# A minibinder against a Radiobacillus SpoOB alpha-helical domain

## The starting design

The starting design is a 64-residue helical minibinder. Its target is a SpoOB alpha-helical domain-containing protein from Radiobacillus, and the sequence shown may be one domain of it.

Target: MKDEEKIVELLSFYRHDWLNDLQLLMGYASMGKMDKVRDKIEAAIEAAKMERRISNLNMSKTALWVISFNWYHSNFRLTFSVFKDYGNLSMFDESIHKQAVEFVQVLERCSDEMEMYEGTFLIQPFNEERTEVILSFQGKFSEEESLRSALDTPDLENVIVEKEEEEIMTCSMSWICDSK

Starting binder: MLYPLILMIAFVFYSAGEKKAARKILEFKERLISAGIPDDDPTDEHYDQLKDLVKEVIDEIKAQ

Predicted structure:
């Protein structure tokens, strides 16, 4: 896809989401539900703050993937949070992006298209000198052993699979990054 | 970033039935300028100030 075509596509996704948010806000306001209006706008501002933080890490492939994730996946939903303005993490971009894409592909192969999978992408302190990046998804996986086997590959680092309830599994990856 | 937000606020004023919505939109813009919140590349502190300002504006609508 040419760069211009990709940019137009991303702008179309942004426009669609913005119009949907606007319709919701106008509806709440017309019904006098001003607490909901406030909450929605504050959430949008917080989201913009997080987008700025992730964009400032010099991790362009990872940042784009995270920001655009929900536009390209239907039964997997991702939210993200960056704890503070961190420094340059560019040396980890290629590895994290490649592994994150692979991780989700494995989960998709093991998933039920009728189920919803909720995930988070977190960038947070590990200690004073190191930053932790965590990608996690939770949802219904009926074939536990198949899931564990598919995730047991040298291509993925630090995979943790935890059973929460009957068929509900949490699958996580983490990366520890030096902030030099 | 501020233009999409200003537009959202404008539609909220009109949808809530605010009298003189255009004047209130202008007042909102003036409050942003007074607070020193830039149009481009706001800092974390600017985003926090923006949330506070929006809360004030919405509370004023609620008080009618």
């Amino acid at each position: 896809m040419k760069d211009e075509e990709k940019i137009v596509e991303l702008l179309s996704f942004y426009r669609h989401d913005w119009l949907n948010d606007l319709q919701l806000l106008m509806g709440y306001a017309s019904m006098g539900k001003m607490d909901k209006v406030r909450d929605k706008i504050e959430a949008a501002i917080e989201a913009a703050k997080m987008e700025r933080r992730i964009s400032n890490l010099n991790m362009s492939k990872t940042a784009l993937w995270v920001i655009s994730f929900n536009w390209y996946h239907s039964n997997f939903r991702l939210t993200f949070s960056v704890f503070k303005d961190y420094g340059n993490l560019s040396m980890f971009d290629e590895s994290i992006h490649k592994q994150a894409v692979e991780f989700v592909q494995v989960l998709e192969r093991c998933s039920d298209e009728m189920e919803m999978y909720e995930g988070t992408f977190l960038i947070q302190p590990f200690n004073e000198e190191r930053t932790e990046v965590i990608l996690s998804f939770q949802g219904k996986f009926s074939e536990e052993e198949s899931l564990r086997s598919a995730l047991d590959t040298p291509d993925l680092e630090n995979v943790i699979v935890e059973k929460e309830e009957e068929e509900i599994m949490t699958c996580s990856m983490s990366w520890i990054c030096d902030s030099k | 970033m501020l233009y999409p937000l200003i537009l959202m606020i404008a539609f909220v004023f009109y949808s809530a039935g605010e009298k003189k919505a255009a004047r209130k939109i202008l007042e909102f813009k003036e409050r942003l300028i007074s607070a020193g919140i830039p149009d481009d590349d706001p800092t974390d502190e600017h985003y926090d100030q923006l949330k506070d300002l929006v809360k004030e504006v919405i509370d004023e609508i609620k008080a009618q």

Binder helix 1 lays Pro4, Leu7, Met8, Phe11, Val12 and Ser15 across a hydrophobic patch formed by target Trp18, Leu22, Leu25, Met26 and Val37. Helix 3 follows the target from Arg53 back to Met34, combining nonpolar contacts around Ile41 and Ile45 with salt bridges at both ends.

All structures and effects described here are computed predictions of the interface, not measurements. Each round makes several swaps together in the reference, the best binder so far, so no outcome isolates a single swap.

## The hydrophobic face and position 47

In round 1, the predicted effect of Met8Gln, Asp44Ala and Tyr47Trp is to weaken binding greatly. The variant cannot be placed reliably, so only the old contacts offer clues. Gln8 puts a polar amide where methionine meets target Trp18 and Leu25. Ala44 cannot form the salt bridges to target Arg52 and Arg53, and Trp47 adds bulk where tyrosine lies along target Ile45, Ala48, Lys49 and Arg52.

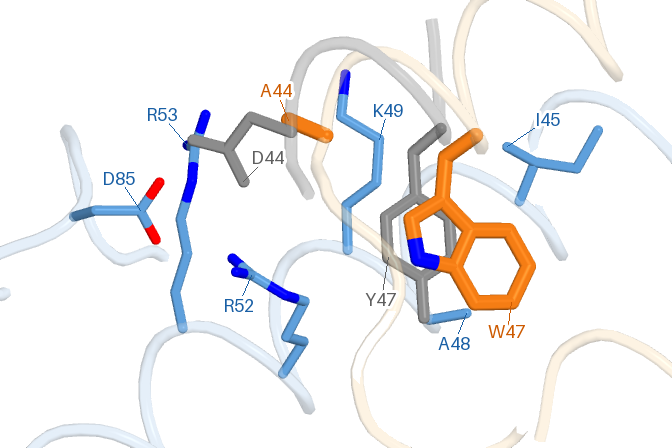
Tyr47Trp and Asp44Ala near target Ile45, Lys49, Arg52 and Arg53, with old side chains gray, new ones orange and target residues blue. Throughout, dashed lines are the polar contacts of just the one model drawn; the text counts only contacts that most of the models share.

With Met8Ile, Thr43Trp, Val54Trp and Ile58Val in round 2, the modelled binder appears to bind much less tightly. Its position is again uncertain. Branched Ile8 may fit less readily than flexible methionine, Trp54 may crowd target Ile41 and Ile45, and Val58 has less reach toward target Met34 and Arg38. Trp43 replaces a loop residue that only grazes target Arg52.

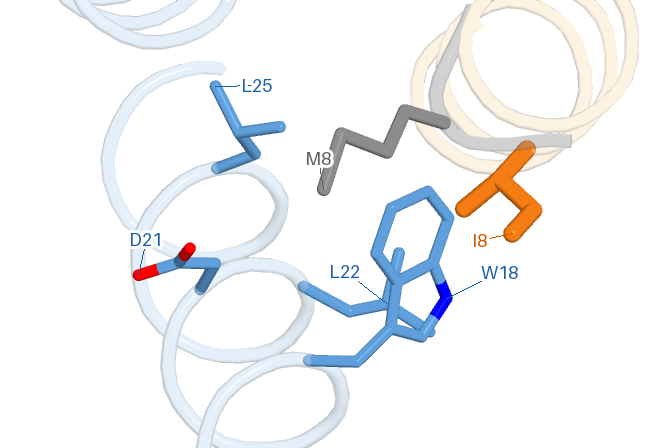
Met8Ile beside target Trp18, Asp21, Leu22 and Leu25.

Round 3 combines Thr43Ile, Tyr47Arg, Asp48Asn and Ile61Glu, which by prediction likely disfavor complex formation. Arg47 loses target Ile45 and brings positive charge close to target Arg52. Asn48 reduces a salt bridge with target Lys49 to a hydrogen bond, Glu61 leaves target Met34, and position 43 remains marginal. Helix 1 trades some contacts for others. A poorer charge match with this basic stretch plausibly contributes.

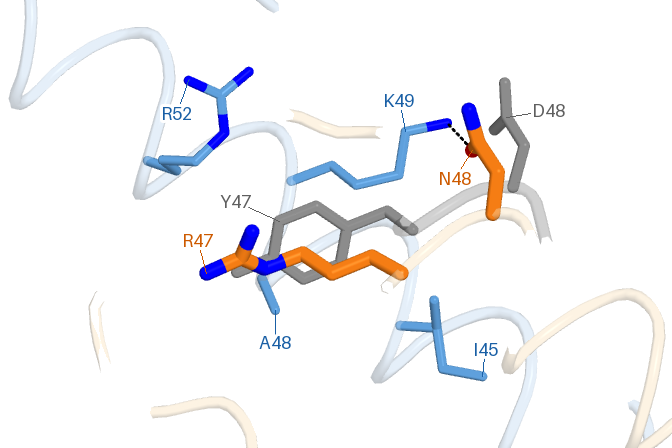
Tyr47Arg and Asp48Asn with target Ile45, Ala48, Lys49 and Arg52.

In round 4, the interaction made by the Met8Leu, Val54Ala and Ile58Leu variant is predicted to lose much of its strength against the reference. No dependable arrangement emerges. All the new residues are nonpolar, which suggests that shape matters too: Ala54 may leave a gap over target Ile41 and Ile45, while the leucines branch differently from the residues they replace. The starting design remains the reference.

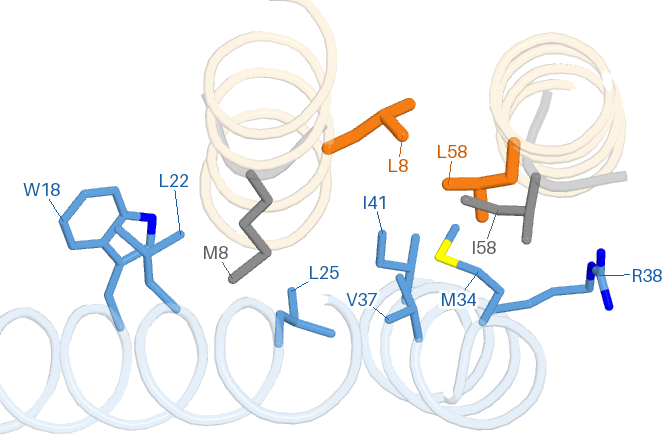
Ile58Leu and Met8Leu with target Trp18, Leu22, Leu25, Met34 and Arg38.

## The ends of helix 3 and the middle of helix 1

Round 5 introduces Pro42Ser, Tyr47Ile and Lys62Glu, whose computed effect is to strengthen binding. Lys62 pairs with target Asp35 but sits near the like charge of Arg38. Glu62 instead forms a salt bridge with Arg38 and still touches target Met34, a plausible source of the gain. Ser42 loses the backbone hydrogen bond to target Arg52, and Ile47 retains only target Lys49.

On helix 1, Leu5 gains target Ala44 and Ile45 and Met8 gains Leu22, while Met1, Leu7 and Val12 lose earlier contacts. All three swaps carry forward into the new reference.

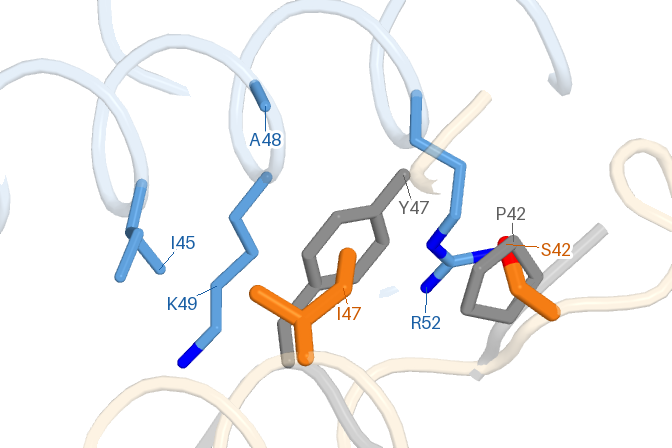
Tyr47Ile and Pro42Ser near target Ile45, Ala48, Lys49 and Arg52.

With Val12Met, Asp44Glu and Ile58Gln in round 6, the binder is predicted to bind far less tightly. The complex is too uncertain to read. Met12 may overfill the space that valine occupies against target Leu25. Glu44 keeps its charge but extends it farther, and Gln58 makes a nonpolar contact with target Arg38 polar.

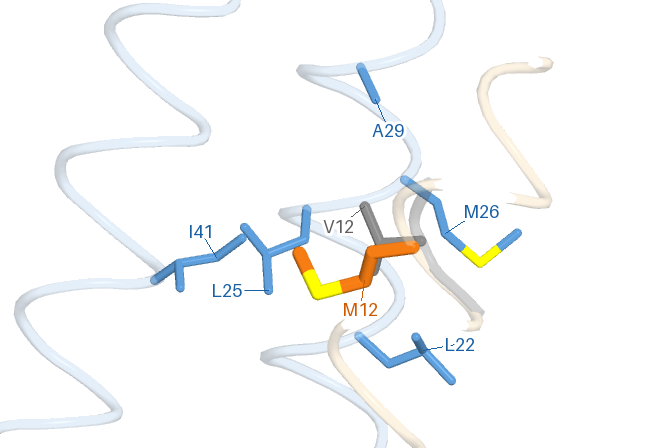
Val12Met, laid onto the reference pose, with target Leu22, Leu25, Met26, Ala29 and Ile41.

Phe13Glu, Ala16Ser and Asp48Tyr, in round 7, are expected to strongly disfavor complex formation. The variant has no well-defined placement. Glu13 puts a charge where phenylalanine covers target Met34 and Ile41, likely a costly exchange. Ser16 adds polarity opposite target Ala29, and Tyr48 cannot keep the salt bridge to target Lys49.

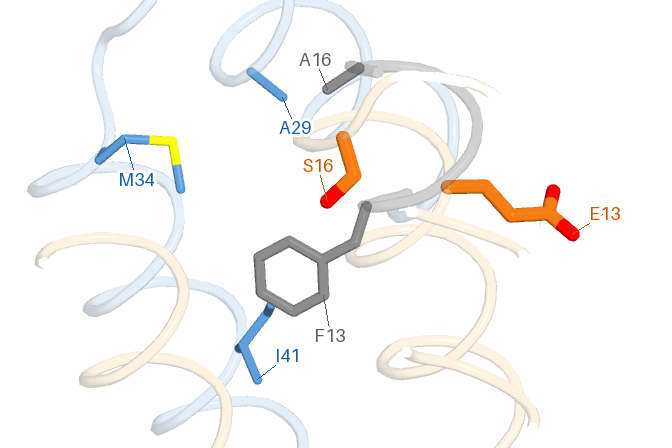
Phe13Glu and Ala16Ser, laid onto the reference pose, with target Ala29, Met34 and Ile41.

In round 8, the modelled interaction of the Val12Met, Lys51Leu and Glu62Arg variant falls far below that of the reference. Its geometry is unresolved. Arg62 would bring positive charge back beside target Arg38, and Met12 again risks crowding target Leu25. Leu51 seems chemically suited to target Ile45, but its own effect cannot be separated.

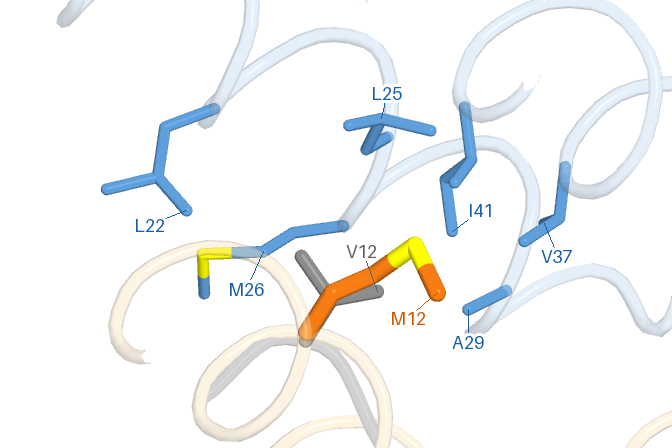
Val12Met, laid onto the reference pose, among target Leu22, Leu25, Met26, Val37 and Ile41.

## The acidic positions and their nonpolar neighbors

In round 9, what Asp44Met, Asp59Asn and Glu62Asp do to predicted binding is weaken it sharply. No trustworthy complex results. Met44 removes the charge facing target Arg52 and Arg53. At the other end, Asn59 neutralizes one partner of target Arg38 and Asp62 shortens the other, so both ends of helix 3 may loosen together.

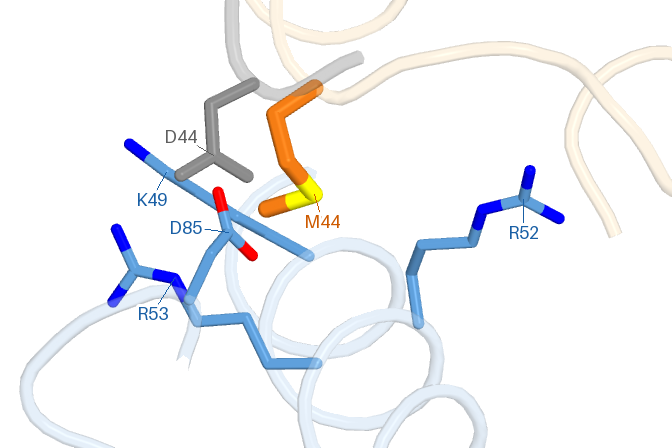
Asp44Met near target Lys49, Arg52, Arg53 and Asp85.

With Asp44Leu, Ile47Asn and Glu62Asn in round 10, the binder appears in the model to bind much less tightly. Leu44 still touches target Lys49 but forms no salt bridges, and Asn47 shifts from Lys49 to target Ile45. Asn62 only brushes target Met34 and Asp35, and binder Asp59 also lets go of target Arg38. Binder Ile9 and Phe13 lose target Ile45 and Ile41, respectively. The loss of charge pairing at both ends is a likely cause.

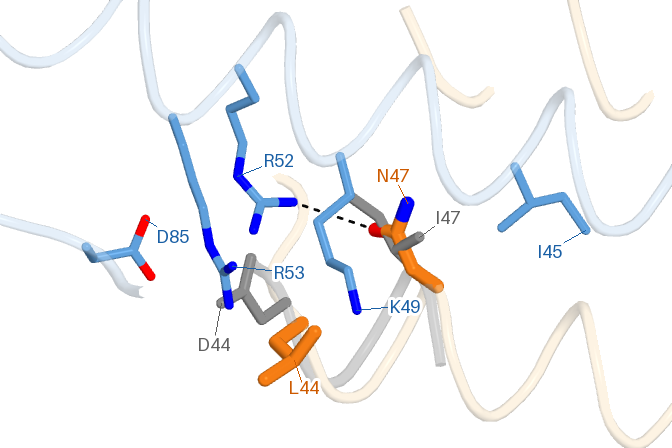
Asp44Leu and Ile47Asn with target Ile45, Lys49, Arg52, Arg53 and Asp85.

Round 11 brings Met8His, Ala16Leu, Ile47Gly and Ile61Val, which are computed to disfavor complex formation heavily. His8 keeps target Trp18 but loses Leu22 and Leu25, while the smaller Gly47 and Val61 make only glancing contact. Leu16 adds target Met26, yet binder Phe11 loses it. Binder Asp59 and Glu62 both separate from target Arg38, suggesting that the disturbance spreads beyond the swaps. The round 5 design remains the reference.

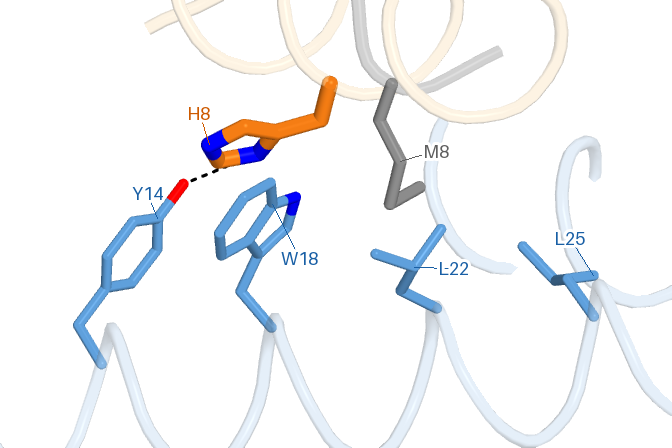
Met8His beside target Tyr14, Trp18, Leu22 and Leu25.

## The middle of helix 3 and the preceding loop

In round 12, the interaction made by the Phe11Leu, Ile47Tyr and Lys51Val variant gains greatly in predicted strength over the reference. The restored Tyr47 spans target Ile45, Ala48, Lys49 and Arg52, where isoleucine reaches only Lys49. Val51 touches target Glu42 as well as Ile45. Leu11 keeps target Leu22 and gives up Met26, which binder Ser15 picks up, and binder Ile58 gains target Val37.

The broad tyrosine contact probably helps, which suggests that round 5 improves despite Ile47. This variant becomes the reference.

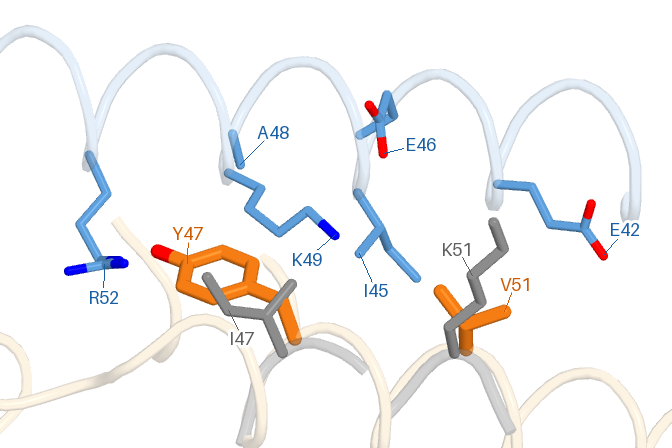
Ile47Tyr and Lys51Val with target Glu42, Ile45, Ala48, Lys49 and Arg52.

The predicted effect of Met1Tyr, Asp44Glu, Tyr47Phe and Lys55Gln in round 13 is to weaken binding. Glu44 keeps its salt bridge to target Arg53 but not to Arg52, and Phe47, lacking the hydroxyl, also loses Arg52. Tyr1 and Gln55 stay peripheral, while binder Ile9, Phe13 and Ile58 shed nonpolar contacts. Even conservative swaps may therefore be costly around target Arg52.

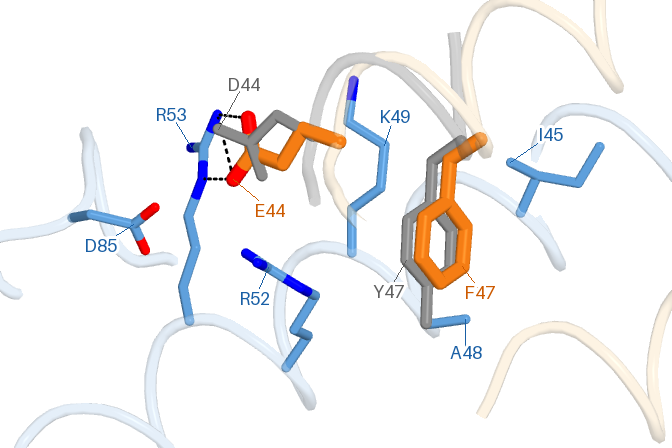
Tyr47Phe and Asp44Glu with target Ile45, Ala48, Lys49, Arg52 and Arg53.

With Tyr47Asp, Leu50Gln and Glu62Gln in round 14, the binder is expected to bind far less tightly. The prediction settles on no credible orientation. Asp47 offers a complementary charge but little of the ring's surface, and Gln50 sets a polar group against target Ile45. Gln62 cannot form the salt bridge to target Arg38.

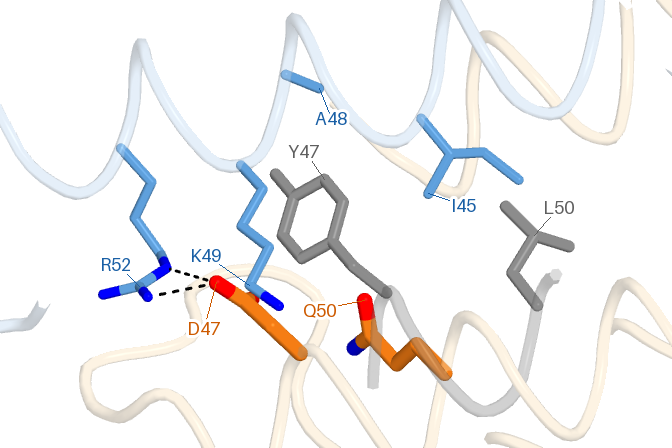
Tyr47Asp and Leu50Gln near target Ile45, Ala48, Lys49 and Arg52.

In round 15, Arg31Lys, Asp40Ala, Val51Asp and Lys55Gln likely favor complex formation in the model. Gln55 lies against target Arg38 and hydrogen bonds to it, where lysine is barely in range. The same swap makes no such bond in round 13, so any benefit seems to depend on context. Binder Leu7 regains target Trp18, while Phe13 loses target Ile41 and Ile58 loses target Met34.

Positions 31 and 40 make no stable target contact, and Asp51 keeps target Ile45 but sits near the like charge of Glu42. The contacts thus explain the gain only partly. All four swaps enter the reference.

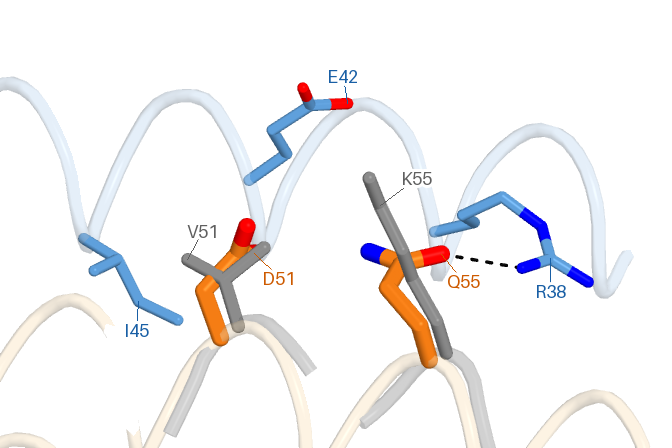
Val51Asp and Lys55Gln with target Arg38, Glu42 and Ile45.

In round 16, the Thr43Gln, Asp44Gln and Asp48Val variant loses predicted interaction strength against the reference. Gln44 still touches target Lys49 but gives up the salt bridges to Arg52 and Arg53. Val48 loses the salt bridge to Lys49, and Gln43 makes no lasting contact. Binder Met8 gains target Leu25, but Ile9 and Tyr47 lose target Ile45 and Ala16 loses target Ala29. Removing acids from opposite this basic patch probably accounts for much of the decline.

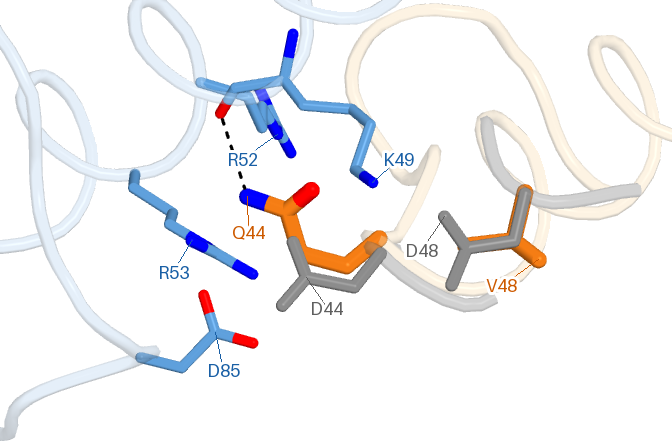
Asp44Gln and Asp48Val near target Lys49, Arg52, Arg53 and Asp85.

## What the target wants from a binder

The best design comes from round 15. Its interface is confidently modelled, and it is predicted to bind far better than the start. It carries Phe11Leu, Arg31Lys, Asp40Ala, Pro42Ser, Lys51Asp, Lys55Gln and Lys62Glu.

Final binder: MLYPLILMIALVFYSAGEKKAARKILEFKEKLISAGIPDADSTDEHYDQLDDLVQEVIDEIEAQ

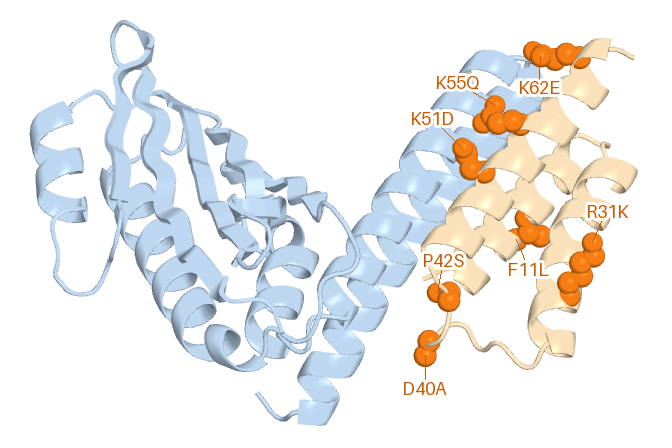
The final complex, with the target pale blue, the binder pale orange and side chains that differ from the start as orange spheres.

The predictions favor a closely fitted nonpolar center. Binder Leu7, Met8, Leu11 and Val12 cover target Trp18, Leu22 and Leu25, while Leu5, Ile9, Leu50 and Val54 cover target Ile41 and Ile45. Every variant that alters Met8, Val12, Val54 or Ile58 fares much worse, although always alongside other swaps. At position 47, tyrosine gives the broadest contact seen, running from target Ile45 to Arg52.

They also favor acids at both ends of helix 3. Binder Asp44 pairs with target Arg52 and Arg53 despite nearby Asp85, and binder Asp48 pairs with target Lys49. Binder Asp59 and Glu62 engage target Arg38, supported by neutral Gln55. Position 51 appears more tolerant, holding lysine, valine or aspartate in successive references.

On this computed evidence, the changes to avoid are neutralizing or resizing the acids at positions 44, 48, 59 and 62, placing positive charge beside target Arg38 or Arg52, and putting polar or poorly fitting side chains at the center of the hydrophobic face.